The target is Cmr5, a protein associated with the CRISPR type III-B/RAMP module in Bacillota. The site is a helical stretch and the loop that follows it, and the binder is a nanobody, numbered sequentially rather than by an antibody scheme.

Target sequence: MMSNRPISTIEGGRASFAFSEVKKFVETHREHAKDYRSYVKKMPAMIQVNGLGQTLAFYYSKKNKKAYYEIYQTITSWLKKEFPQFFTKEQTLVEVVINLDSSDYRMFTIEVMALLNWMRKFVDGMVEVKEGES

Starting nanobody: QVQLVESGGGLVQAGGSLRLSCAASGFTGPIYFEAWYRQAPGKEREWVAAIIVSDGSTKYADSVKGRFTISRDNAKNTVYLQMNSLKPEDTAVYYCYVYAGPDYWGQGTQVTVSA

Structure prediction before any mutation:
């Protein structure tokens, strides 16, 4: 009985998922990899300043850019798996988030920040950047 | 046109097994996430199991954990729900759900578990 498999895998499952998503994007969309790195790395600060809902809406509004779109979809897929009780209706991630009460909104924000922390680390390791970026 | 076709439902005695399938066709972009939901008469739709396509990770509702297994055949874009040790409480219409940016819901397949 190895302690808390579903709960104890928050770190392990989150890290593994983040690795798979970053690797897939970088390998299949090499021409967008530098943008992807930049957008992954800036997202935590945007959430801290503007909040989760506004940041997700911004990323979605840029969905014609592959890197913005796929970051939004990575977050959506993870939250649908972790918090499936909030996704029982036909609603976008943004619609779900803006209708959360404050404690659930905080819970979603913490989870997204934790996921992004792993994604930042992996994108730093997988995407070569020389001197100052953009 | 996107289509989701569920199959494998039916009548089974308690303790029995069924395997549901959901074949997805007509998608022009990637499928990100798949799940099974169910709805018993007079009840709200509830989540049963989910799978993330990119890494194969899964999660289950507590009521089915250890009895149900979700899996995916990536080549066929088909998701399965293996249901073992079925109970009368599992009686419901089971819906396939696919997230590919848009949400897609199947029309449902009936599962009836008799005592």
């Amino acid at each position: 009985m190895m302690s808390n498999r579903p709960i104890s895998t928050i770190e392990g499952g989150r890290a593994s998922f983040a690795f798979s998503e970053v690797k897939k994007f970088v390998e299949t969309h090499r021409e967008h990899a530098k943008d992807y790195r930049s957008y992954v790395k800036k997202m935590p600060a945007m959430i801290q300043v503007n909040g989760l809902g506004q940041t997700l809406a911004f990323y979605y509004s840029k969905k014609n850019k592959k890197a913005y779109y796929e970051i939004y979809q990575t977050i959506t897929s993870w939250l649908k798996k972790e918090f499936p009780q909030f996704f029982t209706k036909e609603q976008t991630l943004v619609e779900v988030v803006i209708n959360l009460d404050s404690s659930d909104y905080r819970m979603f924000t913490i989870e997204v920040m934790a996921l992004l922390n792993w994604m930042r680390k992996f994108v730093d390791g997988m995407v070569e950047v020389k001197e100052g970026e953009s | 046109q996107v289509q989701l076709v569920e199959s494998g439902g039916g009548l089974v005695q308690a303790g029995g097994s069924l395997r549901l399938s959901c074949a997805a066709s007509g998608f022009t972009g990637p499928i990100y996430f798949e799940a099974w939901y169910r709805q018993a008469p007079g009840k709200e739709r509830e989540w049963v199991a989910a799978i993330i396509v990119s890494d194969g990770s899964t999660k289950y509702a507590d009521s089915v954990k250890g009895r149900f297994t979700i899996s995916r055949d990536n080549a066929k874009n088909t998701v399965y729900l293996q249901m073992n040790s079925l109970k009368p409480e599992d009686t419901a219409v089971y819906y396939c759900y696919v997230y590919a940016g848009p949400d897609y819901w199947g029309q449902g397949t009936q599962v009836t578990v008799s005592a």

All structures and effects on binding here come from computation, not experiment. Each trial edits the baseline, meaning the best design so far. Edited positions are always the binder's.

## Trial 1

I52Y/D55E/Y97R is classed as strongly affinity-reducing by prediction. In the baseline, CDR2's I52 rests against target F17, W78 and K81, D55 touches F17, and CDR3's Y97 hydrogen-bonds to target K80. The variant has no reliable pose, but arginine beside that lysine could be repelled.

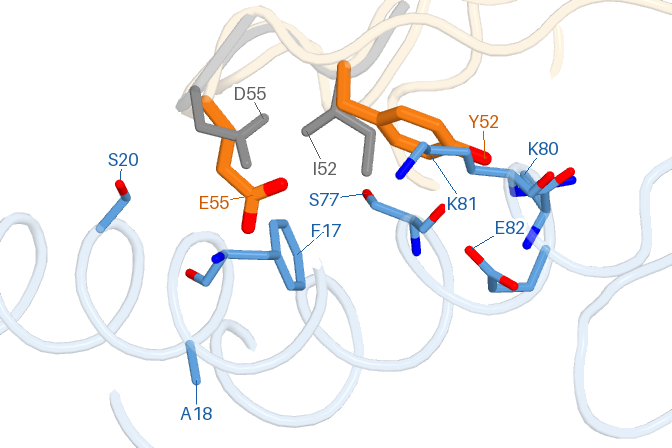
I52Y and D55E near target F17 and K81, with old side chains gray, new ones orange and target residues blue. Each close-up shows one of several predicted models, with close polar atoms joined by dashes; the description keeps to bonds found in a majority of the models.

## Trial 2

Compared with the baseline, I52V/S54P/D55T shows a large predicted loss of affinity. Proline removes the hydroxyl with which CDR2's S54 bonds to target E21, and valine shortens the side chain reaching F17 and W78. Either might matter, though the variant's placement is uncertain.

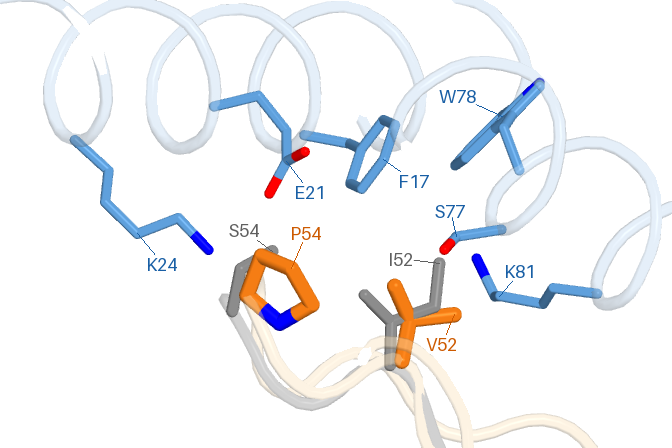
I52V and S54P near target F17, E21 and W78.

## Trial 3

Given K59T/Y99L/G101H, the binder is expected to bind much worse. CDR2's K59 bonds to the target E82 backbone, while in CDR3, Y99 bonds to Q73 and G101 grazes it. No dependable pose emerges, but threonine lacks lysine's reach and leucine lacks tyrosine's hydroxyl.

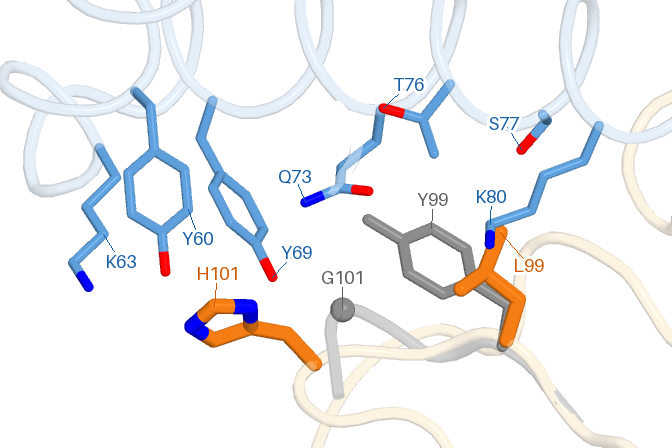
Y99L and G101H near target Y69, Q73 and K80.

## Trial 4

Applied to the baseline, Y32D/Y99W/G101S favors predicted binding, and all three edits carry forward. The pose shifts. CDR1 position 32 leaves target E70 and Q73 to lie against K81. W99 covers T76, S77 and K80 and hydrogen-bonds to S77 instead of Q73, plausibly suiting a broad ring with its own donor. S101 only brushes the helix.

Framework Y37 and W47 gain contacts with target P84 and Q85 respectively, and K59 adds a bond to the K81 backbone. Meanwhile I52 loses F17 and W78, and S54 loses E21. With so much moving, no single edit earns the credit.

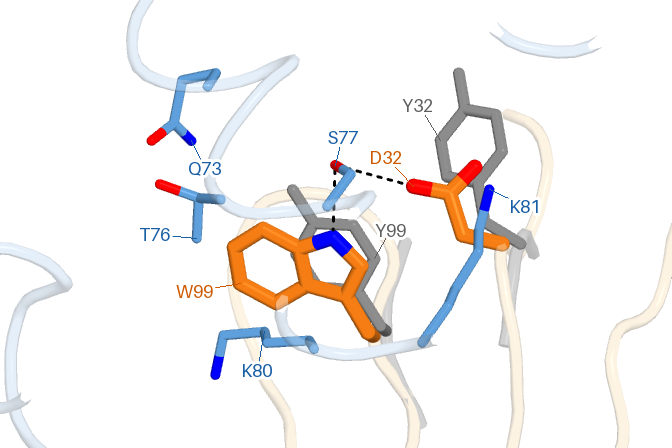
Y99W and Y32D near target T76, S77, K80 and K81.

## Trial 5

For D32S/K59H/Y97F, the computed verdict is very unfavorable. Phenylalanine lacks Y97's hydroxyl for bonding to target K80, histidine may fall short of the backbone K59 reaches, and serine removes a negative charge beside K81. Without a trustworthy pose, these remain inferences.

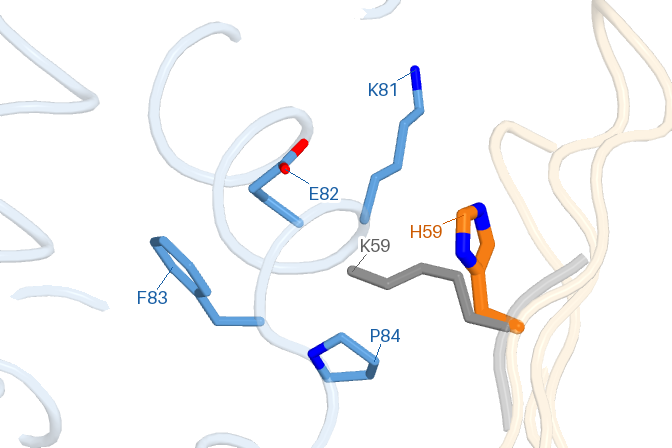
K59H near target K81, E82 and P84.

## Trial 6

Introducing D32W/W99E/D103A is predicted to lower binding sharply. W32 spreads over target F17, S77, W78 and K81, and E99 forms a salt bridge with K80. However, W99's packing and S77 bond disappear, as does the salt bridge between CDR3's D103 and K80. The new contacts apparently cannot replace the old.

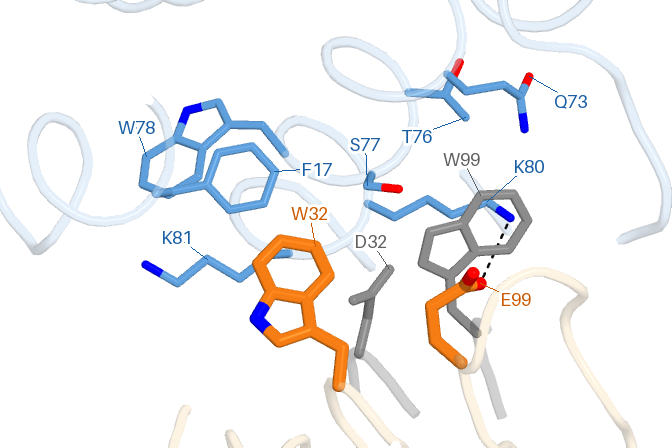
D32W and W99E near target F17, S77, K80 and K81.

## Trial 7

F33Y/I52A/K59R is classed as affinity-reducing in the model. At CDR1 position 33, tyrosine keeps phenylalanine's contact with target K81 but loses K80. A52 still touches K81, while D32 no longer does. R59 preserves both backbone bonds but sits near target R5, so repulsion may add to the thinner packing.

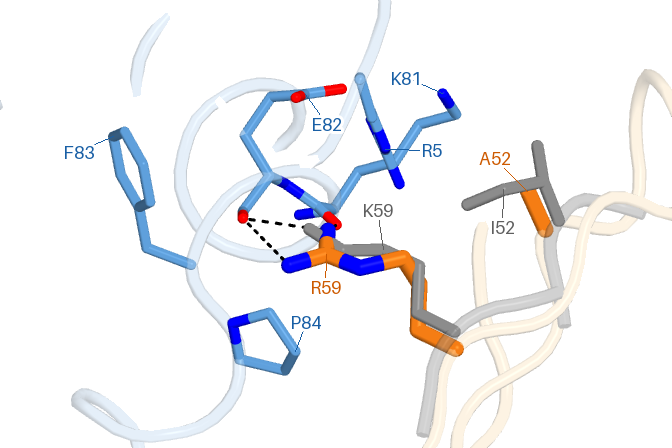
K59R and I52A near target R5, K81 and E82.

## Trial 8

Against the baseline, I52L/Y97D/S101A shows a steep drop in predicted affinity. Leucine reshapes the side chain against target K81, and alanine replaces a marginal serine. Aspartate could attract K80 but may be too short to replace Y97's bond. The model cannot place this variant with confidence.

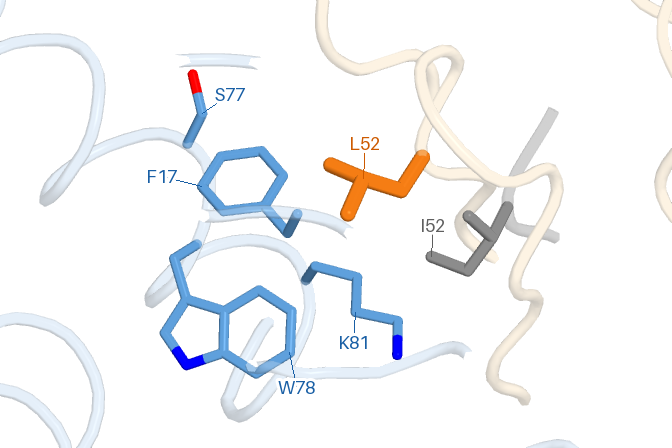
I52L near target F17, W78 and K81.

## Trial 9

With F33Y/W99Y/S101G, the binder will likely bind far worse, by prediction. Two CDR3 positions revert, giving up the indole that bonds to target S77. The pose is unresolved, and F33Y also alters the ring against K80 and K81, so the reversions are not tested alone.

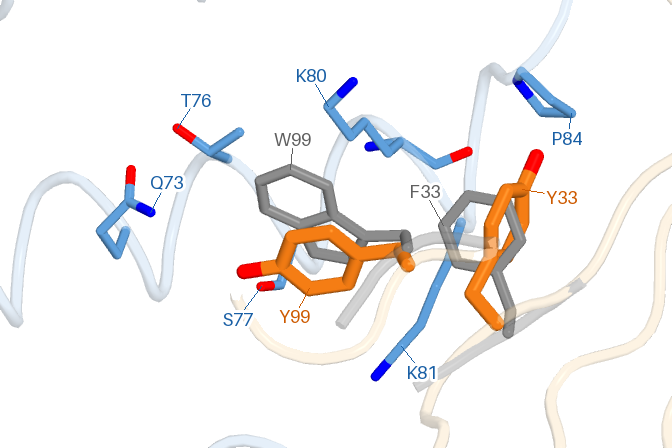
W99Y and F33Y near target S77, K80 and K81.

## Trial 10

On this baseline, I52W/D55P/K59S strongly disfavors modelled binding, leaving no credible pose. D55 has no steady target contact to lose, though proline could distort CDR2. Tryptophan may crowd target K81, and serine is probably too short for K59's backbone bonds.

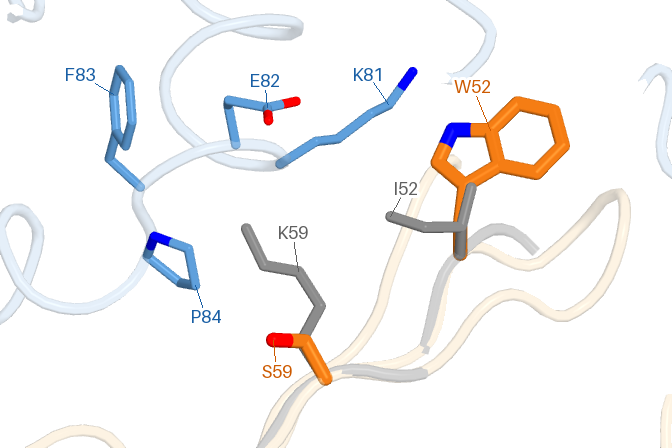
K59S and I52W near target K81, E82 and P84.

## Trial 11

Looking at F33L/I52Q/S101T, the predicted verdict is heavily unfavorable. L33 and Q52 both still meet target K81, and T101 gains a hydrogen bond to Q73. Position 33 loses K80, but these modest changes do not explain so large a decline.

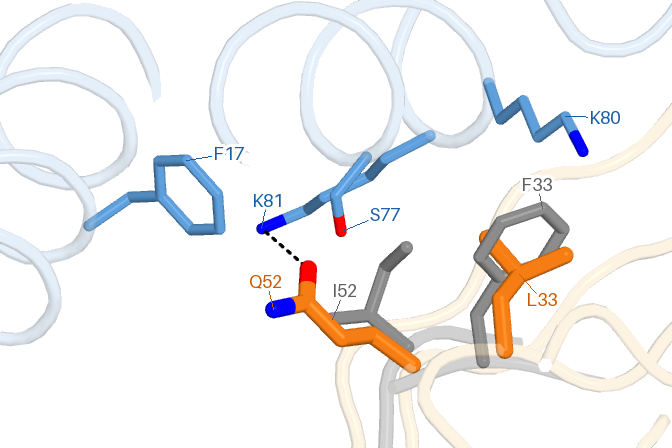
F33L and I52Q near target K80 and K81.

## Trial 12

Introducing F33Y/Y97V/D103T is expected to lower binding greatly. All three original side chains engage target K80, through packing, a hydrogen bond and a salt bridge respectively. The new pose is indeterminate, but valine cannot supply that bond and threonine has no charge.

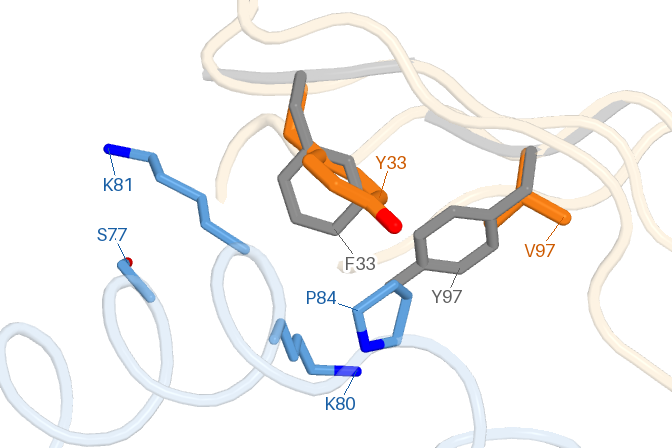
F33Y and Y97V near target K80 and K81.

## Trial 13

The predicted class for F33M/S101I/D103N is strongly affinity-reducing, with no firm pose. Asparagine keeps D103's shape but drops the charge that pairs with target K80. Methionine also replaces the ring against K80 and K81, and isoleucine adds bulk near Q73, so the cause stays open.

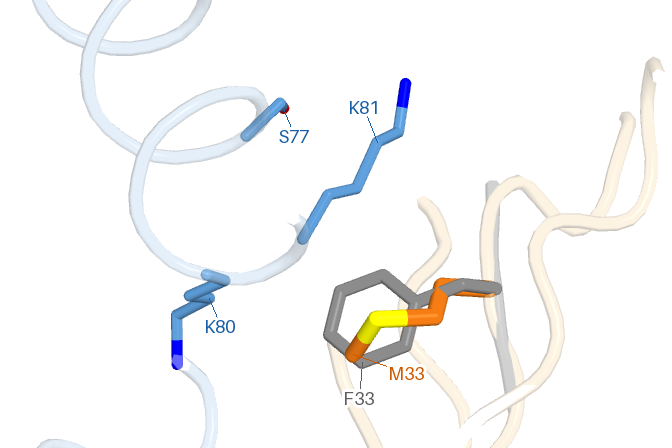
F33M near target S77, K80 and K81.

## Trial 14

Compared with the baseline, D32E/F33Q/P102R shows a gain in predicted affinity, and becomes the new baseline. The longer E32 hydrogen-bonds to target S77, where D32 lay against K81. Q33 trades phenylalanine's packing for a bond to the K80 backbone. CDR3 position 102 has no steady contact before or after.

Elsewhere, K59 settles against target E82 and P84, and the S101 backbone bonds to Q73. Polar CDR1 side chains seem to suit this polar helix face, although an indirect effect of replacing proline remains possible.

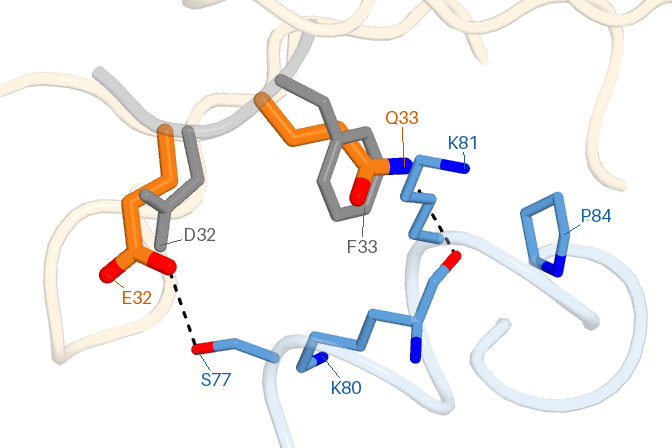
F33Q and D32E near target S77, K80 and K81.

## Trial 15

If given E32P/Y97H/D103G, the binder is predicted to bind much worse. Proline forfeits the bond to target S77, and histidine may not reach K80 as Y97 does. Glycine removes a negative charge near target E90, but also the K80 salt bridge. No convincing pose is available to check these ideas.

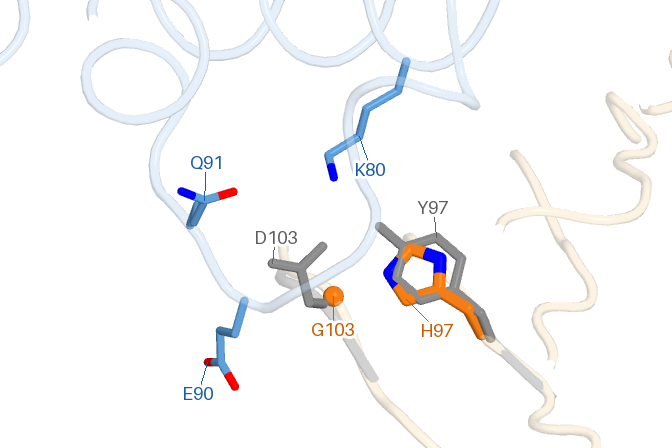
D103G and Y97H near target K80 and E90.

## Trial 16

Applied to the baseline, I52L/K59F/S101Q greatly disfavors computed binding. Phenylalanine cannot donate K59's bonds to the target K81 and E82 backbone. Leucine changes the fit against K81, and glutamine adds bulk beside Q73. The pose is again too uncertain to read.

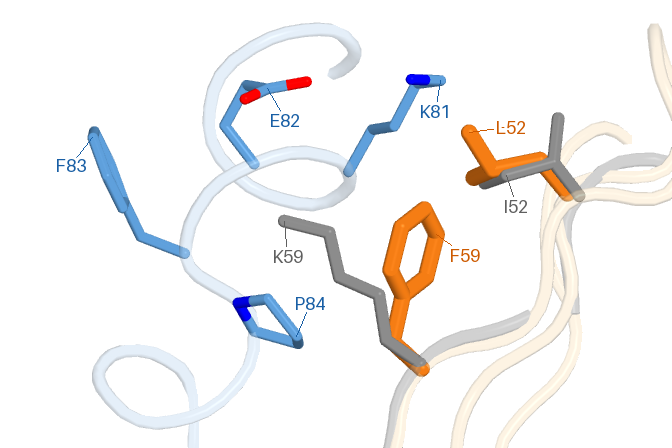
K59F and I52L near target K81, E82 and P84.

## Trial 17

For Q33Y/I52D/W99Y, the modelled verdict is very unfavorable. Y33 keeps the bond to the target K80 backbone and adds packing, while D52 gains a salt bridge with K81. However, Y99 loses T76 and the S77 bond, Y37 loses its packing against F87, and K59 its packing against E82 and P84. Those losses seem to outweigh the added charge pair.

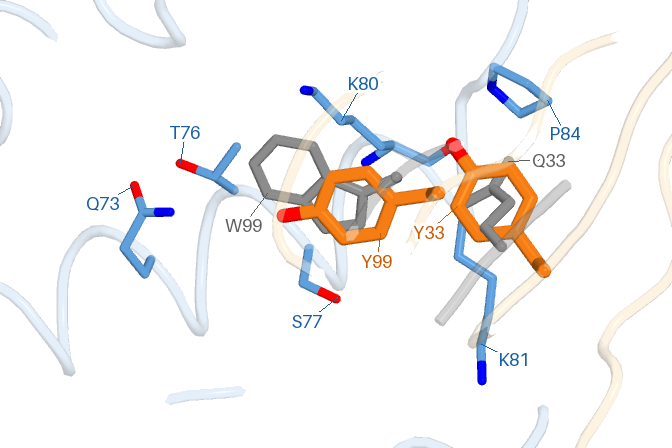
W99Y and Q33Y near target T76, S77 and K80.

## What this target wants

The best design comes from trial 14 and carries Y32E/F33Q/Y99W/G101S/P102R relative to the start. It is predicted to bind far better than the starting nanobody, with a confidently modelled interface.

Best design: QVQLVESGGGLVQAGGSLRLSCAASGFTGPIEQEAWYRQAPGKEREWVAAIIVSDGSTKYADSVKGRFTISRDNAKNTVYLQMNSLKPEDTAVYYCYVWASRDYWGQGTQVTVSA

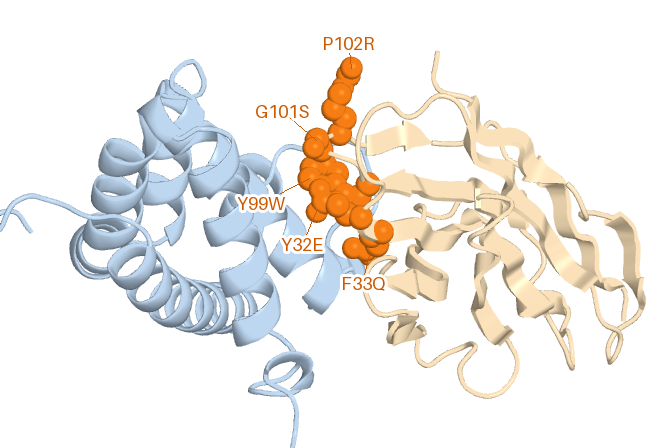
The whole complex, with the target pale blue, the binder pale orange and side chains changed from the start as orange spheres.

The predictions favor surrounding target K80 with a hydroxyl from binder Y97, a negative charge from D103, a backbone hydrogen bond from Q33 and the broad ring of W99. Target S77 takes bonds from W99 and E32, and Q73 from the backbone of the small S101.

In CDR2, they favor isoleucine at 52 against target K81, and lysine at 59 to reach the K81 and E82 backbone. Framework aromatics Y37, W47 and W105, never edited here, cover target P84, Q85 and F87 through K89.

Avoid shrinking W99, neutralizing D103, or replacing I52, K59 or Y97. Every variant doing so is predicted to be worse, even those with a new salt bridge. Because the edits always come in groups, these are patterns rather than isolated effects.